Nanobody variants against a Flavobacteriales ATPase

A phenylalanine on one strand of the target lies against two loops of the starting nanobody, near a helix bearing a glutamate, a threonine and a pair of lysines. The target is an ATPase from Flavobacteriales, possibly a single domain of it, and the binder is a 119-residue VHH. All structures and outcomes here are model predictions, with no experiment behind them.

Target sequence: MVKFIITGPESSGKTTLAKKLSEIYNICLVEEYARKYLNENENKYGFNDLLKIAYKQYENEKNCKQFCICDTDLITIKIWSNYKYSKCNSWIEEKIFKQSHEKRIYLLCKPDIKWEYDPQRENKKNRNEIFDIYEKEITKLNYPFFIIDGEKRLSKAQKIIKKFFK

Starting nanobody: QVQLVESGGGLVQAGGSLRLSCAASGSISNIHASGWYRQAPGKQRELVATIFKSGDTDYADSVKGRFTISRDNAKNTVYLQMNSLKPEDTAVYYCRHILIVDGLSYHYWGQGTQVTVSS

A model of the two together, with the target as the first chain:
């Protein structure tokens, strides 16, 4: 089992990229469960909801066989929990540790320049701060990772994924 | 080909200090991050400290304020200054370099150096 984790801050183009890669290579897609969860709860949530989201995100990864494209994973929920609440449920930390035995490859998306044509430097600054958090968290893990930036995101991601296919 | 060699380990009394060095051999460029990990007997390897290409540092809570990671880019060497050592710091210490080449990370590990802190 090889899992390609497409991750990064909001408005980084990760969901679009994950869907395209899944279609191109006919690979099982694990969608970001948080999106469905929040829609069903009128976008309201607290600290304990992050554990519920994490549980389902973790379980959904088991639905794939040989290869998997994941639109985020537990690392996103850990970053989210720590950023908003300054704490993270120990279950999430334990499962991240258990995943260290898996073949996981991280494609880390920088924020898309398209989402910045509003001249809001503070919003751009916040996304860059969150990207730095992702980069540091993923760098500390013992997985291969790639930073996906600028134009040609899809072709960059394809070059990476092809290294794991014939 | 990159080989990492740790040095500076040994036996020290509690409260003492050691300075670990990790020298890289071979052609090396594009160091994205360097770090120190440790593994005590019967325990999992744990992150101790990281220094990023930016110069930012990150430490495990158990060593904050006592350990300092630094580097010399001209020598491709990373250091760990360990002060106020405790018996709990006894472990094999491993250095790691992470390089990015053509967008891909490569992870290189040293063979480890023993640090023993006696009471």
């Amino acid at each position: 089992m090889v899992k390609f984790i497409i991750t990064g801050p909001e408005s980084s183009g990760k969901t679009t990229l994950a869907k395209k890669l899944s279609e191109i290579y006919n690979i099982c897609l694990v969608e970001e469960y948080a999106r469905k969860y929040l829609n069903e709860n009128e976008n309201k949530y607290g600290f304990n909801d992050l554990l519920k989201i994490a549980y389902k995100q973790y379980e959904n990864e088991k639905n794939c066989k040989q290869f998997c494209i994941c639109d985020t994973d537990l690392i996103t929920i850990k970053i989210w929990s720590n950023y908003k609440y300054s704490k993270c449920n120990s279950w999430i930390e334990e499962k991240i540790f258990k995943q260290s035995h898996e073949k996981r490859i991280y494609l880390l998306c920088k924020p898309d320049i398209k989402w910045e044509y509003d001249p809001q430097r503070e919003n751009k600054k916040n996304r860059n701060e969150i990207f730095d958090i992702y980069e540091k968290e993923i760098t500390k893990l013992n997985y291969p990772f790639f930073i996906i930036d600028g134009e040609k995101r899809l072709s960059k991601a394809q070059k990476i994924i092809k290294k794991f296919f014939k | 080909q990159v080989q990492l060699v740790e040095s500076g380990g040994g036996l020290v009394q509690a409260g003492g200090s050691l300075r670990l060095s990790c020298a890289a051999s071979g052609s090396i460029s594009n160091i994205h991050a360097s770090g120190w990990y440790r593994q005590a007997p019967g325990k999992q390897r744990e992150l101790v400290a990281t220094i990023f290409k930016s110069g930012d540092t990150d430490y495990a809570d158990s060593v904050k304020g006592r350990f300092t990671i630094s580097r010399d880019n001209a020598k491709n060497t990373v250091y760990l200054q360990m002060n106020s050592l405790k018996p709990e710091d006894t472990a094999v210490y491993y250095c790691r370099h992470i390089l990015i080449v053509d967008g891909l990370s490569y992870h290189y590990w040293g063979q480890g150096t023993q640090v023993t802190v006696s009471s």

Residues are numbered sequentially along each chain, without an antibody numbering scheme. At the start, the binder's CDR3 runs alongside target Phe145 and Phe146, while its CDR1 and CDR2 meet the helix spanning target Glu135 to Lys140. Every swap is in the binder, and each variant is compared with the template, the best design up to that point.

Variant 1. Ile98Met changes a CDR3 residue that rests against target Thr139. Computed binding goes down sharply, and the template is kept. The model finds no reliable placement for the nanobody, so the methionine's contacts are unknown. A long, flexible side chain may fit poorly where a compact, branched one sat.

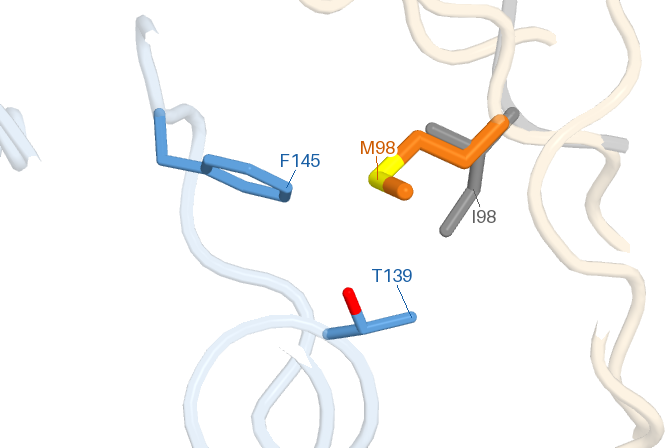
Ile98Met near target Thr139 and Phe145, with the old side chain in gray, the new one in orange and target residues in blue. Here and below, any dashes link polar atoms that lie close in one sampled model; the text follows the consensus of the predictions, so the two can differ.

Variant 2. Gly103Ala/Leu104Ile alters neighbors in CDR3. Gly103 only grazes target Phe145, Phe146 and Ile147, while Leu104 lies against Phe146. Computed binding goes down, and neither swap is retained. The complex is again too uncertain to read. Alanine restricts the backbone more than glycine, and isoleucine branches closer to it than leucine, but the loss cannot be assigned to either.

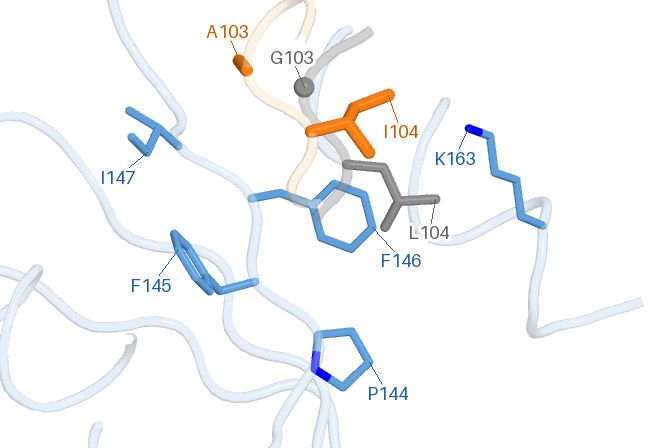
Gly103Ala/Leu104Ile beside the target stretch from Pro144 to Ile147 and Lys163.

Variant 3. Ile100Val/Leu104Phe changes two hydrophobic CDR3 residues, which touch target Phe145 and Phe146 respectively. Computed binding goes up, and this pair enters the template. Val100 still meets Phe145, and Phe104 keeps the Phe146 contact while reaching target Ile160. Binder Phe52 and Asp58 also settle against target Lys140. The ring's longer reach could explain the gain, though the valine may contribute too.

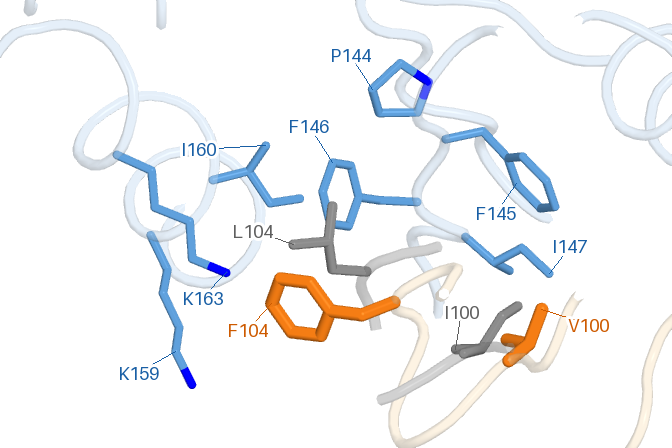
Ile100Val/Leu104Phe with target Phe145, Phe146, Ile160 and their neighbors.

Variant 4. His32Tyr replaces a CDR1 histidine that hydrogen-bonds to target Glu135 and Thr139 and leans on Glu135. The result is a large drop in computed binding, so the histidine stays. No dependable pose emerges. Histidine's small ring can both donate and accept hydrogen bonds, and the longer tyrosine may struggle to reproduce that geometry in these surroundings.

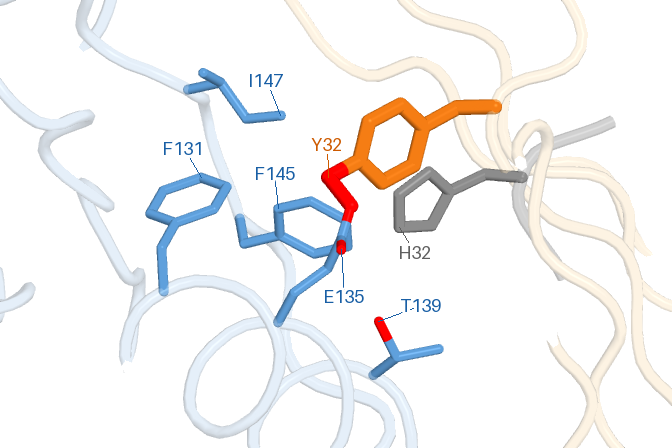
His32Tyr among target Phe131, Glu135, Thr139, Phe145 and Ile147.

Variant 5. Phe104Glu puts an acid in place of the CDR3 ring that touches target Phe146 and Ile160. Computed binding goes up by a wide margin, and Glu104 is carried forward. The glutamate gives up Ile160 but still lies against Phe146, and it forms a salt bridge with target Lys163. In the framework, binder Gln44 gains hydrogen bonds to target Ser100 and the backbone of target Phe97. Glutamate probably suits this spot because its methylene groups can cover the aromatic ring while its charged tip reaches the lysine.

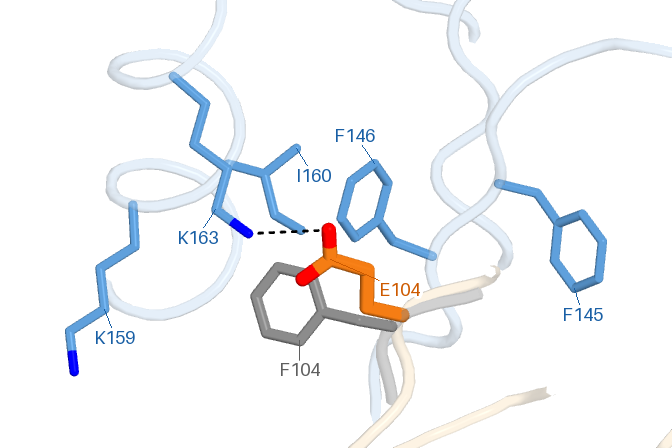
Phe104Glu with target Phe145, Phe146, Lys159, Ile160 and Lys163.

Variant 6. His32Tyr/Ser34Gln makes two CDR1 swaps. His32 touches and hydrogen-bonds to target Glu135 and Thr139, whereas Ser34 has no lasting target contact. Computed binding goes down steeply, leaving the template as it is. Tyr32 keeps a bond to Glu135 but leaves Thr139 for target Phe145 and Ile147, and Gln34 finds no steady partner. Binder Tyr37 shifts its backbone partner from target Lys140 to Thr139, and Gln44 loses its recent bonds. This suggests a slightly displaced nanobody, with the glutamine's role unresolved.

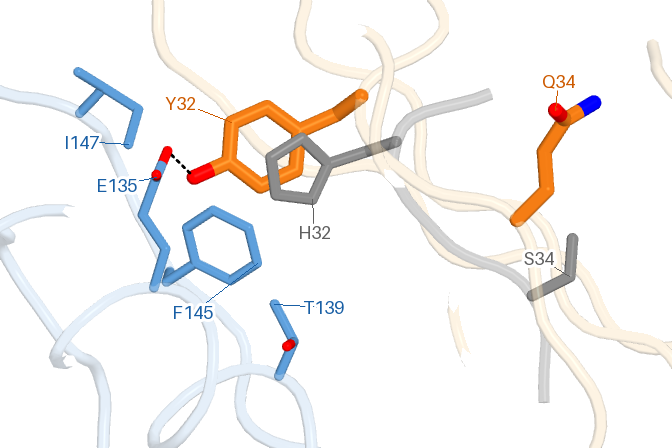
His32Tyr/Ser34Gln with target Glu135, Thr139, Phe145 and Ile147.

Variant 7. His32Leu makes the CDR1 side chain bonded to target Glu135 and Thr139 purely hydrophobic. Here computed binding goes down a long way, and the swap is discarded. Leu32 touches Glu135 and target Phe145 but cannot hydrogen-bond through its side chain. Binder Gln44 loses its bonds to target Phe97 and Ser100, and binder Asp56 packs less closely with target Lys136. Hydrophobic contact alone seems a poor substitute for histidine's fit against this polar patch.

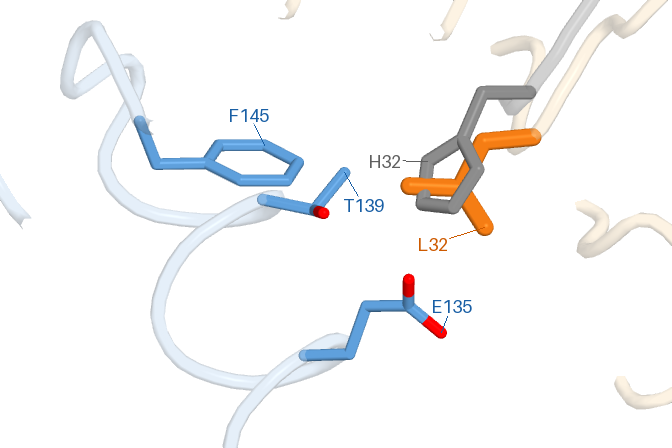
His32Leu beside target Glu135, Thr139 and Phe145.

Variant 8. Ser105Leu changes a CDR3 serine that sits against target Phe145, pairs with it backbone to backbone, and also hydrogen-bonds to that backbone through its hydroxyl. Computed binding goes down heavily, so Ser105 remains. The model cannot settle on a complex. Leucine removes the hydroxyl and adds bulk where the two main chains approach closely, and either change could disturb the pairing.

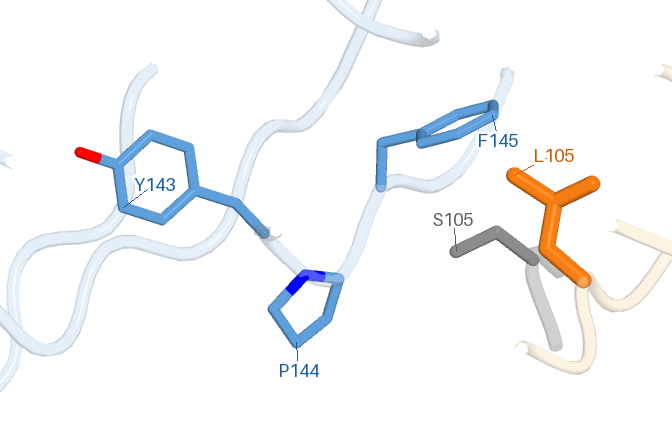
Ser105Leu, laid onto the template's pose, near target Tyr143, Pro144 and Phe145.

Variant 9. His32Tyr/Ile98Val combines swaps in CDR1 and CDR3. His32 bonds to target Glu135 and Thr139, and Ile98 now touches both Thr139 and target Phe145. Computed binding is essentially unchanged, and the template stands. Tyr32 lies against Glu135 and Thr139 without hydrogen bonds, while Val98 keeps the isoleucine's partners. Target Asn142 loses binder Arg96 but gains bonds from binder His107 and Trp109. The histidine's bonds are therefore not indispensable in the model. The smaller valine may make room for tyrosine, although no variant tests Ile98Val alone.

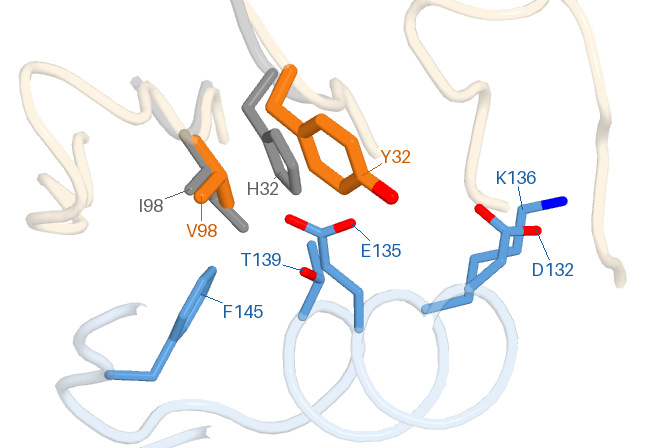
His32Tyr/Ile98Val with target Asp132, Glu135, Lys136, Thr139 and Phe145.

Variant 10. Ser29Phe puts an aromatic ring on a CDR1 position with no persistent target contact. Computed binding holds about level, and the swap is not adopted. Phe29 makes no steady contact either, so the position probably lies too far from the target for extra bulk to matter.

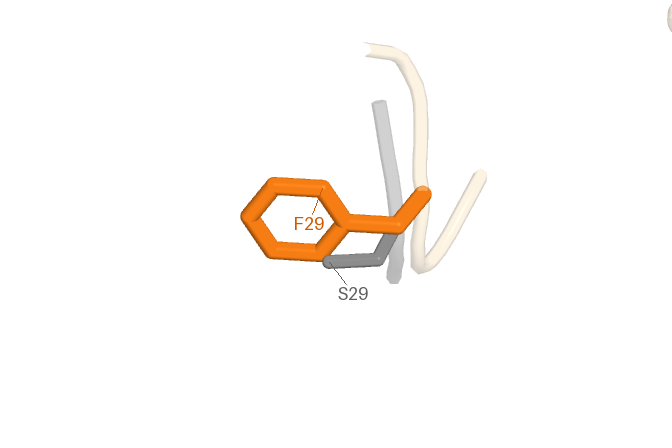
Ser29Phe, with no target residue near enough to be drawn.

Variant 11. Ser105Ile exchanges the CDR3 serine bonded to the backbone of target Phe145 for a beta-branched hydrophobic residue. A large fall in computed binding follows, and the template keeps its serine. As with leucine, there is no trustworthy pose. Isoleucine generally favors strand conformations, but that apparently does not offset the missing hydroxyl or the added bulk.

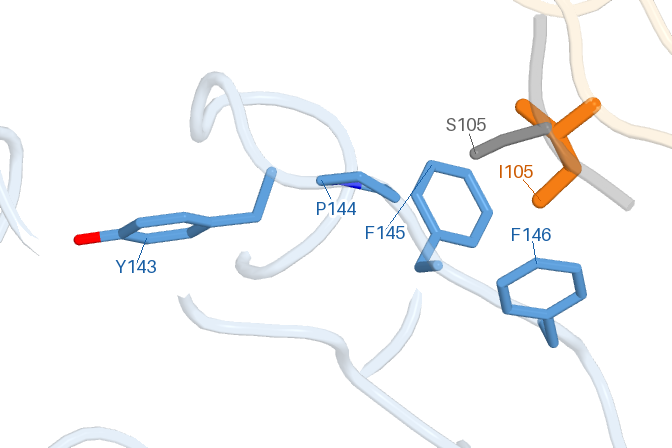
Ser105Ile, laid onto the template's pose, beside target Tyr143, Pro144, Phe145 and Phe146.

Variant 12. His32Tyr/Thr57Ile changes the CDR1 histidine bonded to target Glu135 and Thr139, along with a CDR2 threonine that has no stable target contact. Computed binding goes down markedly, and both swaps are dropped. Tyr32 bonds to Glu135 and moves from Thr139 toward target Phe145 and Ile147, as in variant 6, while Ile57 stays out of contact. Binder Gln44 loses its bond to target Phe97, and binder Arg96 no longer packs against target Asn142. Every Tyr32 variant that retains Ile98 has fared badly, which is consistent with crowding between the two.

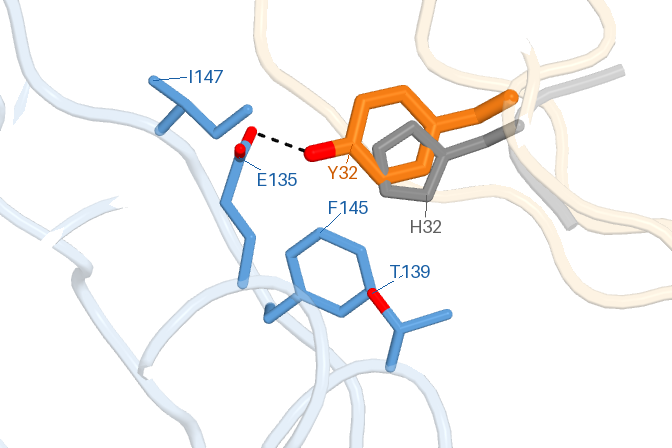
His32Tyr next to target Glu135, Thr139, Phe145 and Ile147.

Variant 13. Gly103Asn adds a side chain to a CDR3 glycine that now pairs, backbone to backbone, with target Ile147. Computed binding goes up, and Asn103 joins the template. The asparagine preserves the pairing, rests against Ile147 and hydrogen-bonds to target Asp149. Asparagine tolerates many backbone shapes typical of glycine, so it probably adds these contacts without straining the loop.

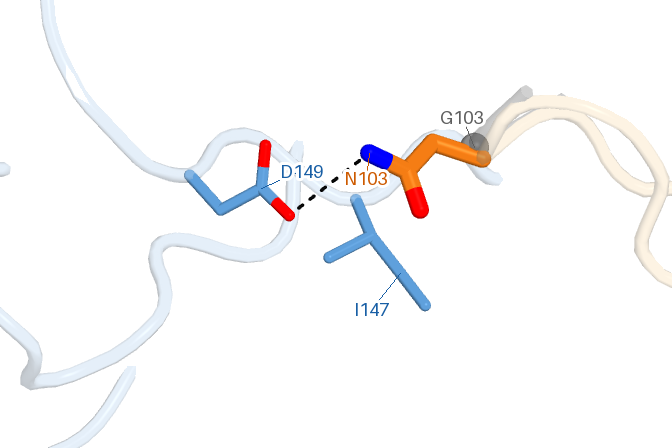
Gly103Asn with target Ile147 and Asp149.

Variant 14. Ser105Tyr places a large ring at the CDR3 position whose backbone and hydroxyl both bond to target Phe145. Computed binding goes down, and the swap is left behind. Tyr105 keeps the backbone pairing, touches target Glu135, Phe145 and Ile147, and hydrogen-bonds to Glu135, so a large residue can be accommodated. However, the side-chain bond to the Phe145 backbone is gone, binder His32 loses target Thr139, and binder Val100 loses Phe145. The ring appears to win its contacts at its neighbors' expense.

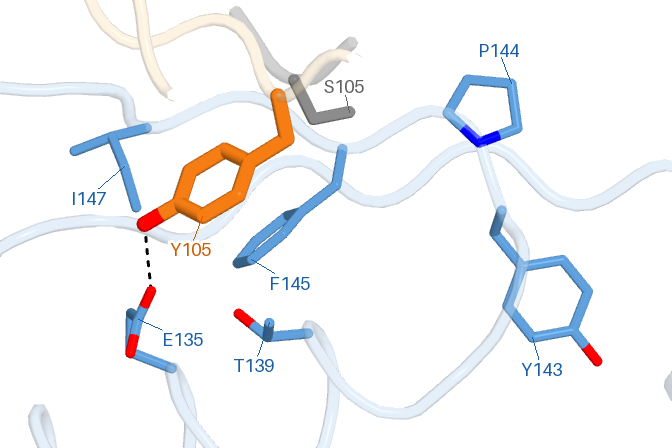
Ser105Tyr among target Glu135, Thr139, Tyr143, Pro144, Phe145 and Ile147.

Variant 15. Asp58Gln neutralizes a CDR2 residue that lies against target Lys140 and forms a salt bridge with it. With this swap computed binding goes down, so Asp58 is retained. Gln58 still touches the lysine and hydrogen-bonds to it, but a neutral amide probably holds it less well than a carboxylate. Binder Gln44 also loses contact with target His101, a distant change that the local contacts do not explain.

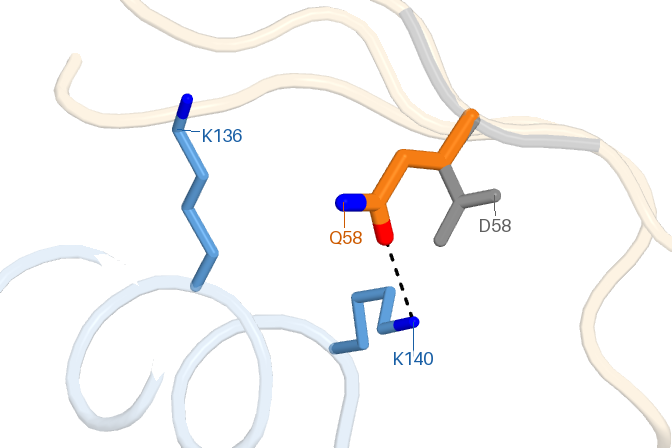
Asp58Gln with target Lys136 and Lys140.

Variant 16. Asn103Thr replaces the CDR3 asparagine that pairs with target Ile147 and bonds to target Asp149. Computed binding goes down substantially, and the template is unchanged. Thr103 keeps the Ile147 contacts but loses Asp149. Binder His107 gains contact with target Phe145, while binder Gln44 packs less against target His101. Since glycine also lacked the Asp149 bond, its loss may be only part of the reason, and threonine's branching may suit this loop poorly.

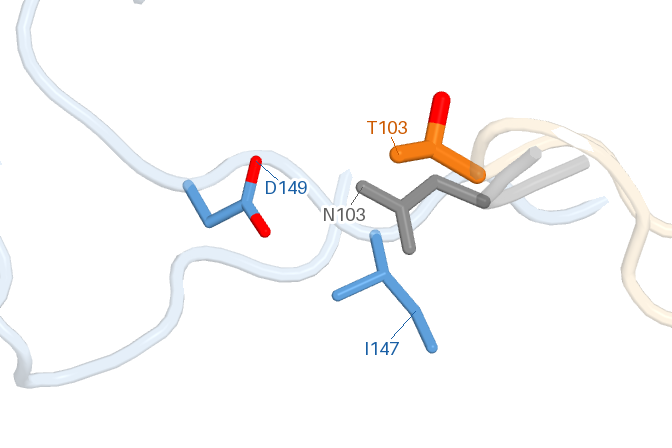
Asn103Thr beside target Ile147 and Asp149.

The best design overall is variant 13, which differs from the start by Ile100Val/Gly103Asn/Leu104Glu. Its computed binding is far above that of the starting nanobody, and its interface is predicted with confidence.

Final nanobody: QVQLVESGGGLVQAGGSLRLSCAASGSISNIHASGWYRQAPGKQRELVATIFKSGDTDYADSVKGRFTISRDNAKNTVYLQMNSLKPEDTAVYYCRHILVVDNESYHYWGQGTQVTVSS

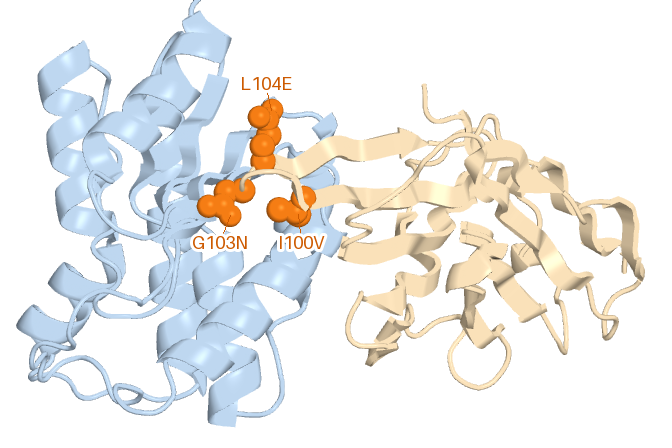
The whole final complex, with the target in pale blue, the binder in pale orange and the side chains that differ from the start as orange spheres.

Against this target, the predictions favor a CDR3 that pairs with the backbone of Phe145 and Ile147 and carries well-placed polar side chains. They favor asparagine at binder position 103 to reach target Asp149, glutamate at 104 to cover target Phe146 and meet Lys163, and serine at 105 to bond to the Phe145 backbone. Compact, branched hydrophobic residues at binder positions 98 and 100 cover target Thr139 and Phe145.

Along the target helix, the predictions favor binder His32 against Glu135 and Thr139, and an acid at binder position 58 against Lys140. Binder Asp56 pairs with target Lys136, and binder Tyr37, Gln44 and Arg96 add hydrogen bonds, though none of these is varied. The model disfavors methionine at binder position 98, threonine at 103, bulky replacements at 105, a neutral amide at 58 and leucine at 32. Tyrosine at 32 is tolerated only alongside Val98, and brings no predicted gain even then.